# Mutating a nanobody against a membrane-bound lysozyme inhibitor

The surface covered by this nanobody centers on a short stretch of target strand and the turn leading into it, with acidic side chains and small nonpolar patches nearby. The target is the membrane-bound lysozyme inhibitor of c-type lysozyme from Alphaproteobacteria. Nothing here is measured: all structures and outcomes are computed predictions.

Target sequence: MRKAGILAIFGALMPLSAAGDVASASARAQQRDFDASMVVRCAQNPGETLVPCEASVARVPPTAAVVVRFPSGFARTLTFSAGDFLRGNATMSGVGRDTDWRLEGGTYHVRVDDQRFEIPEALVTGD

Starting nanobody: QVQLQESGGGLVQAGGSLRLSCAASGNTSDIHSMGWYRQAPGKEREFVAAIRRDGRTYYADSVKGRFTISRDNAKNTVYLQMNSLKPEDTAVYYCASGGLRYWGQGTQVTVSS

A model of the two together, with the target as the first chain:
């Protein structure tokens, strides 16, 4: 995180990249440069039953960016680093602010705002 | 909620070794992976190594074969054994955990030629 303790003349803060691999995986996903795809389970709205959704992954180890597309056509990118869930962006300007996750029985259970996802660990890791 | 404390940095000659430690405290029950990133002046912070609670490890290509990450789950501590150090390994090394949510303050490693 760039600190704002010194007045800078530049019009915007330089991004504090957590790692180049995170930026690279995100860029590959935005360009639809995927390593694998599969059907997963997801729910777009609260209370809905999990349904088949298409997931595609771009990996730049230890990072994986998993794009999940709901039947509606809406998509969300779930980003993982070293097996941990990092964030769930939907668009360049839209982010999921309220998240929770767990890894249980080889499946990630991820919630981003009101959306729920079940992502096989093997999709994230490439095993 | 989680505090990470690095130790073990210092000055070493090329070809030498250092062992970094990162102790996690606070609500550590939610920590699945822990690892190391490094940042040299003027460069982006880059991944070095990580280890999951189940023992699976990840290494950057630039350190594979020279660095070894390990963890002591009972102490909530990870270690980075750095062998065959090169001047290019000079950086501030940061411990990271929880999907890069928690970071230590960093420890300097300087490798002189």
């Amino acid at each position: 995180m760039r600190k704002a303790g010194i007045l800078a003349i530049f019009g915007a803060l330089m991004p504090l990249s957590a790692a180049g691999d995170v930026a690279s995986a995100s860029a590959r996903a935005q360009q639809r440069d995927f390593d694998a795809s599969m059907v997963v389970r997801c729910a777009q709205n609260p209370g809905e039953t999990l349904v088949p959704c298409e997931a595609s992954v771009a990996r730049v180890p230890p990072t994986a960016a998993v794009v999940v597309r709901f039947p509606s056509g809406f998509a969300r990118t779930l980003t993982f680093s070293a097996g941990d869930f990092l964030r769930g962006n939907a668009t360049m300007s839209g982010v999921g602010r309220d998240t929770d996750w767990r890894l249980e029985g080889g499946t990630y259970h991820v919630r981003v705002d009101d959306q729920r996802f079940e992502i096989p660990e093997a999709l994230v890791t490439g095993d | 909620q989680v505090q990470l404390q690095e130790s073990g940095g210092g000055l070493v000659q090329a070809g030498g070794s250092l062992r970094l430690s990162c102790a996690a405290s606070g609500n550590t029950s939610d920590i699945h992976s822990m690892g190391w990133y490094r940042q040299a002046p003027g460069k982006e912070r880059e991944f070095v190594a990580a280890i999951r609670r189940d023992g699976r490890t990840y290494y950057a290509d630039s350190v594979k074969g020279r660095f070894t990450i390990s963890r002591d789950n009972a102490k909530n501590t990870v270690y980075l054994q750095m062998n065959s150090l090169k001047p290019e390994d000079t950086a501030v090394y940061y411990c990271a955990s929880g999907g890069l949510r928690y970071w230590g303050q960093g420890t300097q490693v300087t490798v002189s030629s």

Numbering runs sequentially along each chain and follows no antibody scheme. At the start, the nanobody's CDR1 and CDR3 loops meet target D84, L86 and W101. CDR2 reaches target P62, A82, E121, T125 and D127, while framework residues Y37 and F47 rest on target A19 and P62. Each step tests a mutation on the template, the best design so far.

## Step 1: G99->E

The G99->E variant should bind much less tightly than the template. In CDR3, G99 hydrogen-bonds through its backbone to target D84, but with glutamate there the complex has no reliable pose. Adding a side chain may crowd this close approach, and a negative charge could also repel D84. Glycine stays.

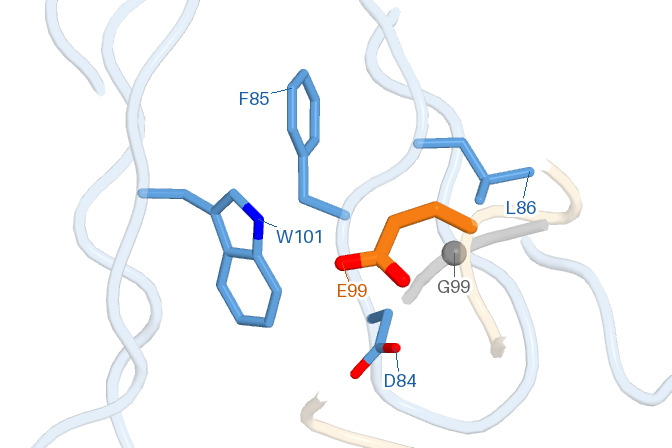
G99->E is shown near target D84, F85, L86 and W101, with the old side chain gray, the new one orange and target residues blue. In every panel, a dashed line is a polar contact in that particular model; the text follows the consensus of the predictions, so the two can differ.

## Step 2: Y58->F

For Y58->F, the takeaway is that predicted binding deteriorates. Y58 in CDR2 lies against target P62 and A82, whereas phenylalanine keeps only A82. Without the hydroxyl, the side chain may be too short to span both. The template retains tyrosine.

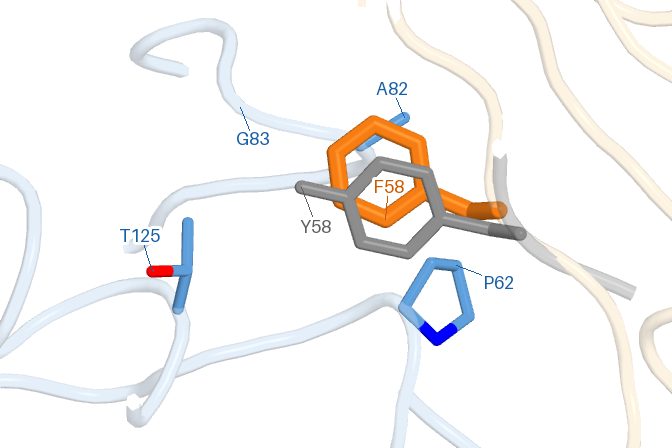
Y58->F is shown with target P62, A82, G83 and T125.

## Step 3: H32->N

Following H32->N, the nanobody is expected to bind more strongly. This CDR1 position gives up its contact with target W101 to lie against target D84 and hydrogen-bond to it. An amide is a good donor for a carboxylate, which plausibly explains the gain. Framework R45 also forms a backbone-to-backbone hydrogen bond with target G20. N32 enters the template.

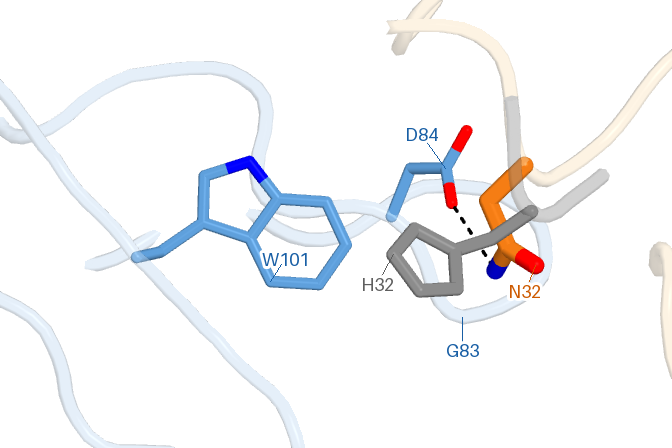
H32->N is shown with target G83, D84 and W101.

## Step 4: R52->K

The R52->K variant's affinity is estimated to be far lower than the template's. R52 in CDR2 touches target A82 and forms a salt bridge with target E121. Lysine preserves the charge, yet no dependable pose emerges, suggesting that arginine's reach and broad guanidinium group matter. The mutation is dropped.

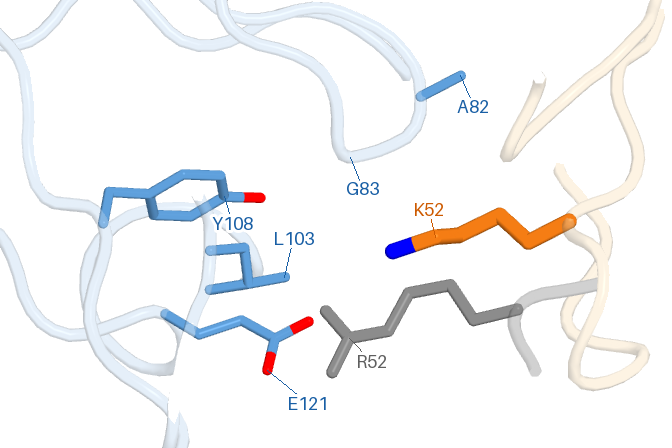
R52->K is shown with target A82, G83, L103, Y108 and E121.

## Step 5: S33->N

Consider S33->N, which is predicted to hurt binding severely. S33 in CDR1 sits against target A82 and hydrogen-bonds to target D84 through both backbone and side chain. With asparagine, the nanobody cannot be placed with confidence. The amide can donate hydrogen bonds but is probably too large for the site, and serine remains.

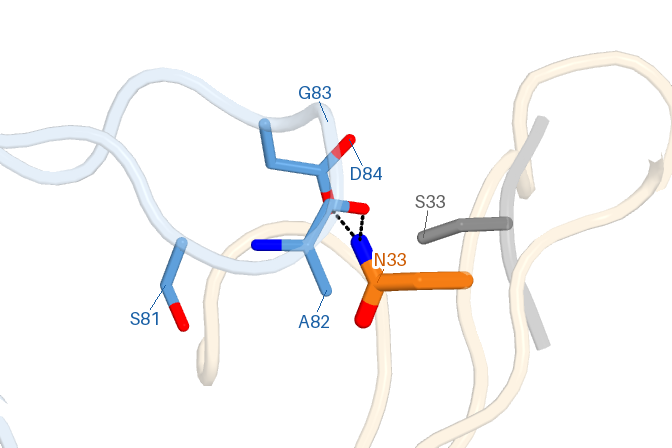
S33->N is shown with target S81, A82, G83 and D84.

## Step 6: A50->G

The A50->G variant should bind far less tightly than the template. A50 in CDR2 only grazes target A82, and glycine makes no consistent contact. Three other interactions disappear: N32's packing against target D84, Y37's hydrogen bond to target D21 and R45's to target G20. The methyl group may help seat the whole binding face. Alanine is kept.

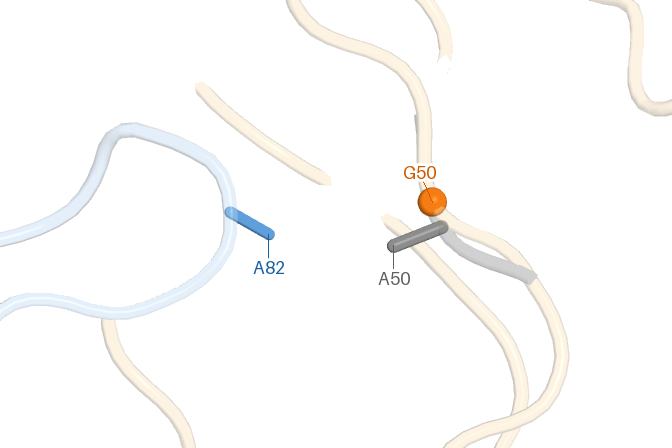
A50->G is shown with target A82.

## Step 7: R56->L

The upshot of R56->L is a decline in predicted binding. R56 in CDR2 lies along target T125 and forms a salt bridge with target D127. Leucine, shorter and uncharged, holds neither, and N32 also stops packing against target D84. The lost charge pair is a likely cause, and the template is unchanged.

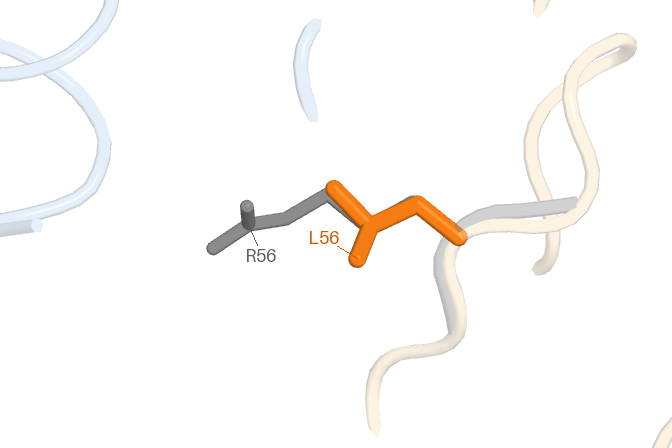
R56->L is shown with the old binder laid onto the new pose and no target residue close enough to draw.

## Step 8: S33->T

After S33->T, the nanobody is expected to bind more weakly. Threonine keeps serine's contacts and adds a hydrogen bond to the backbone of target A82. However, N32 no longer packs against target D84, nor L100 against target S81. The extra methyl group may nudge these neighbors away, so a local gain need not improve the whole interface. Serine stays.

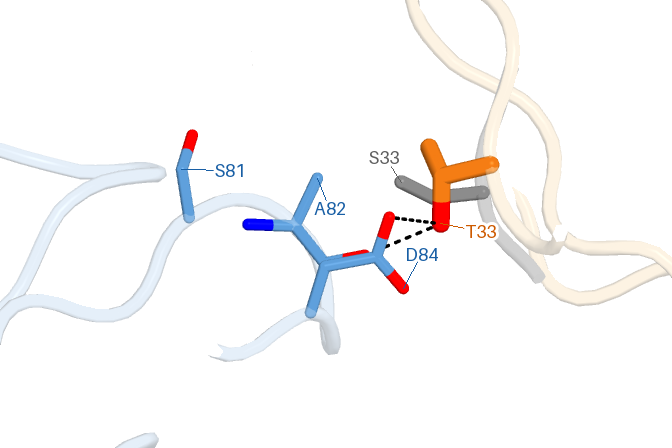
S33->T is shown with target S81, A82 and D84.

## Step 9: R56->H

Estimated affinity for the R56->H variant is lower than for the template. Like leucine, histidine maintains no contact with target T125 or D127. It is polar but short and mostly neutral, so both results point to a need for a long, positive side chain. R56 is retained.

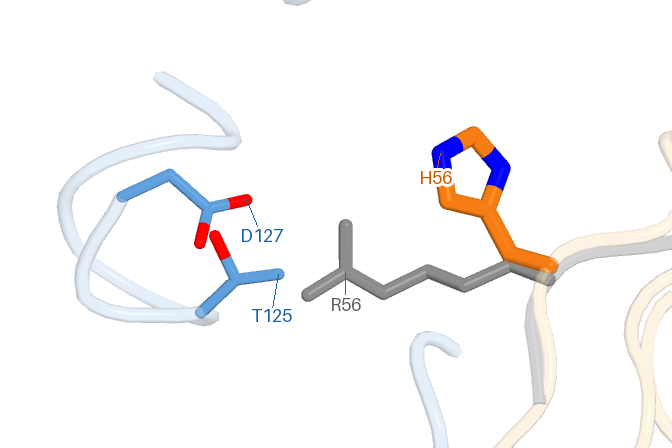
R56->H is shown with target T125 and D127.

## Step 10: A50->I

Now take A50->I, which is computed to hurt binding badly. Isoleucine turns alanine's glancing touch on target A82 into full contact, but R56 loses its hold on target T125. The branched side chain may prop the surfaces apart. Since glycine also fares poorly, this space seems sized for a methyl group, and alanine remains.

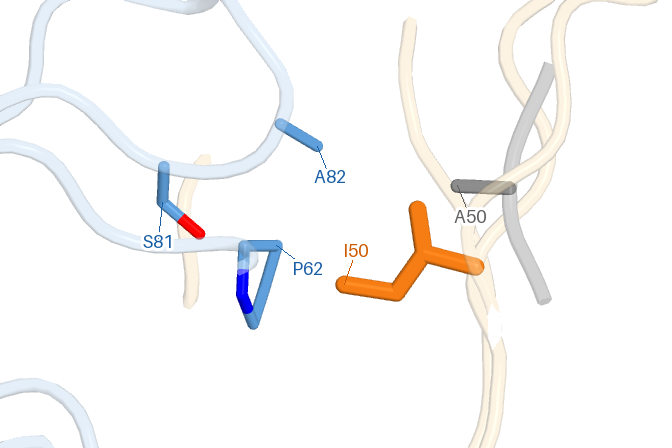
A50->I is shown with target P62, S81 and A82.

## Step 11: G99->F

The G99->F variant should bind much more loosely than the template. In place of glycine's backbone hydrogen bond to target D84, there is again no trustworthy pose. Phenylalanine is neutral, so charge repulsion cannot account for both this result and glutamate's. Lack of room, or a backbone shape that favors glycine, would fit both. The mutation is discarded.

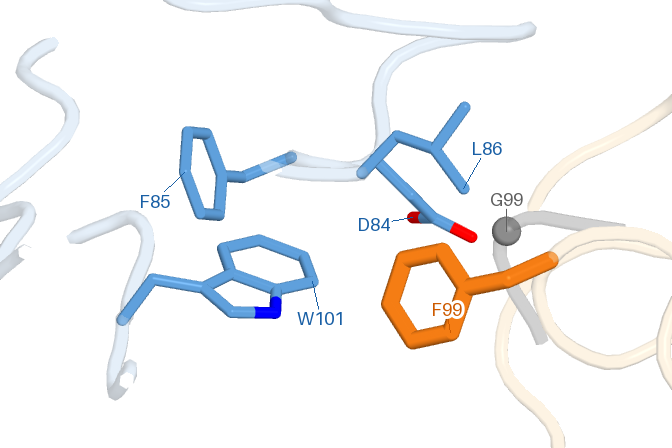
G99->F is shown with target D84, F85, L86 and W101.

## Step 12: S33->M

With S33->M, the takeaway is that predicted binding falls sharply. Methionine lacks the hydroxyl that serine offers target D84, and the pose becomes uncertain. All three replacements are larger than serine, and the least damaging, threonine, keeps a hydroxyl. This suggests a tight, polar site beside target A82 and D84. S33 stays.

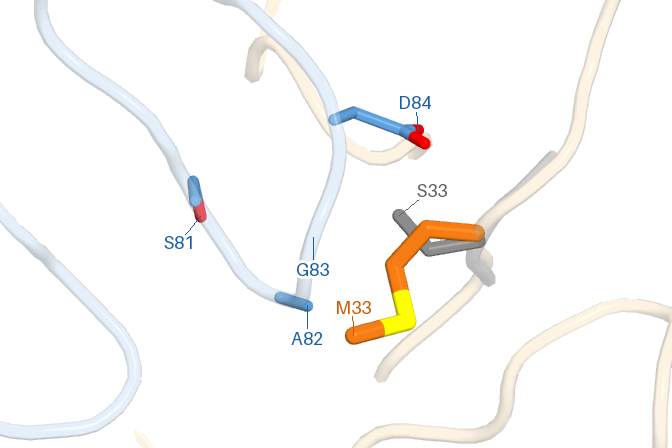
S33->M is shown with target S81, A82, G83 and D84, the variant laid onto the earlier design's pose.

## Step 13: Y58->W

Following Y58->W, the nanobody is predicted to bind more strongly. Tryptophan contacts both target P62 and A82, as tyrosine does. S33 gains a hydrogen bond to the backbone of target A82, while Y37 loses its bond to target D21. The order of tryptophan, then tyrosine, then phenylalanine suggests that a larger aromatic covers this nonpolar patch better. W58 is carried forward.

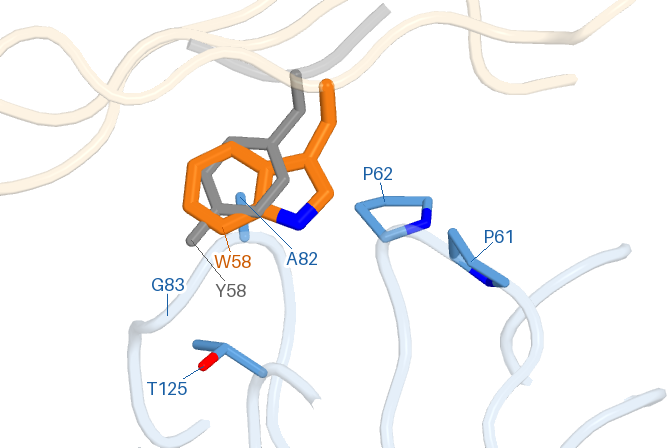
Y58->W is shown with target P61, P62, A82, G83 and T125.

## Step 14: L100->T

The L100->T variant's affinity is estimated to be higher than the template's. L100 in CDR3 presses against target S81 and L86, whereas threonine only brushes these and target L16, A19 and V22.

The gains lie elsewhere. Y37 settles against target D21 and recovers its hydrogen bond, and R101 bonds to the backbone of target F85, although S33 loses its bond to the backbone of target A82. A smaller side chain may let its neighbors approach more closely. T100 joins the template.

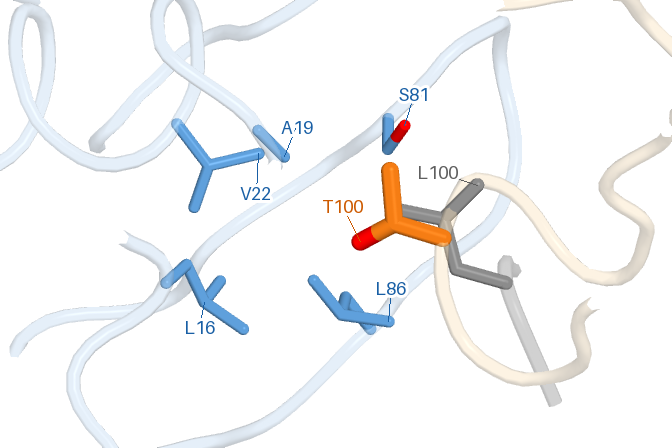
L100->T is shown with target L16, A19, V22, S81 and L86.

## Step 15: R101->I

Turn to R101->I, which is expected to hurt binding. R101 in CDR3 lies against target L86 and hydrogen-bonds to the backbone of target F85 and L86. Isoleucine preserves the packing, but its side chain cannot form hydrogen bonds, which probably explains the decline. Arginine is kept.

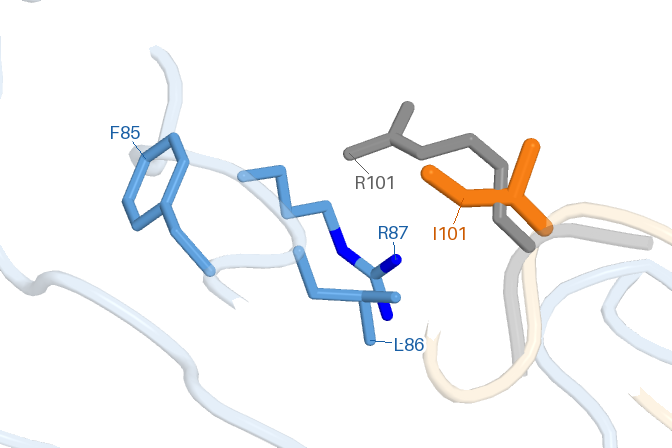
R101->I is shown with target F85, L86 and R87.

## Step 16: R52->Y

The R52->Y variant should bind far less tightly than the template. Tyrosine cannot reproduce the salt bridge to target E121, and no convincing pose is found. Together with the lysine result, this implies that the site depends on arginine's combination of charge and shape. R52 remains.

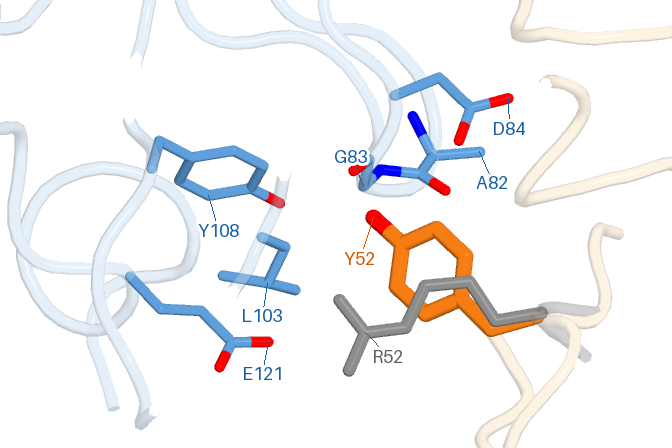
R52->Y is shown with target A82, G83, D84, L103, Y108 and E121, the variant laid onto the earlier design's pose.

## Step 17: G99->H

For G99->H, the upshot is a large drop in predicted binding. Histidine touches target D84 and L86 and hydrogen-bonds to the backbone of target F85, but glycine's backbone bond to D84 is gone and the pose shifts. S33, R45 and F47 gain contacts with target A82, S17 and P61, respectively, while Y37 loses target A19 and D21. A side chain here apparently fits only by displacing the nanobody. Glycine stays.

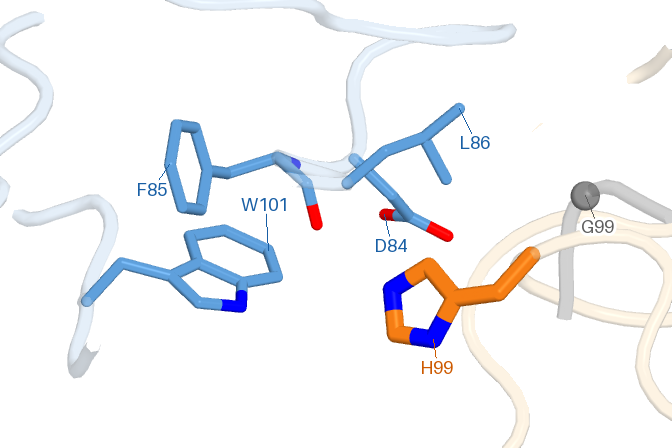
G99->H is shown with target D84, F85, L86 and W101, the old binder laid onto the new pose.

## The overall best design

The best design carries H32->N/Y58->W/L100->T. It is predicted to bind far better than the starting nanobody, with a confidently modelled interface.

Final nanobody: QVQLQESGGGLVQAGGSLRLSCAASGNTSDINSMGWYRQAPGKEREFVAAIRRDGRTWYADSVKGRFTISRDNAKNTVYLQMNSLKPEDTAVYYCASGGTRYWGQGTQVTVSS

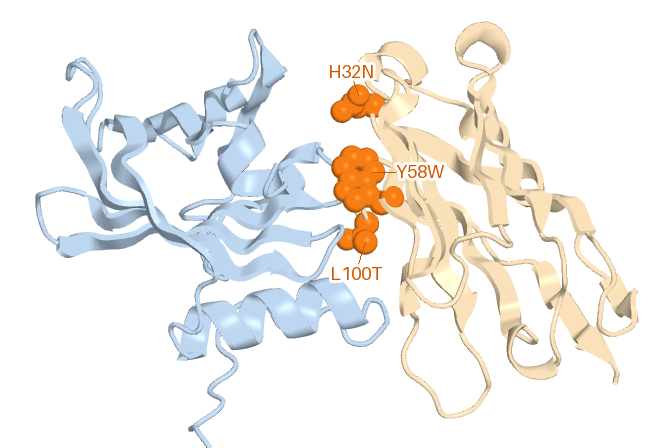
The whole final complex is shown with the target pale blue, the binder pale orange and the side chains that differ from the start as orange spheres.

## What this target wants from a binder

The predictions favor a close, polar fit around target D84, supplied by an amide at binder position 32, serine at 33 and the backbone of glycine at 99. They favor arginine at 52 and 56 for salt bridges with target E121 and D127, and at 101 for hydrogen bonds to the backbone of target F85 and L86.

Target P62 and A82 are best covered by a large aromatic at binder position 58, with alanine at 50. At 100, the smaller threonine is preferred to leucine. Framework Y37, R45, F47 and W103 add contacts with target A19, G20, D21 and P62, though these binder positions are not varied here.

The changes to avoid are adding a side chain at 99, enlarging 33, making 50 larger or smaller, shrinking the aromatic at 58 and replacing the arginines at 52, 56 or 101. In these models, an extra contact at the mutated residue can cost more than it gains when its neighbors lose theirs.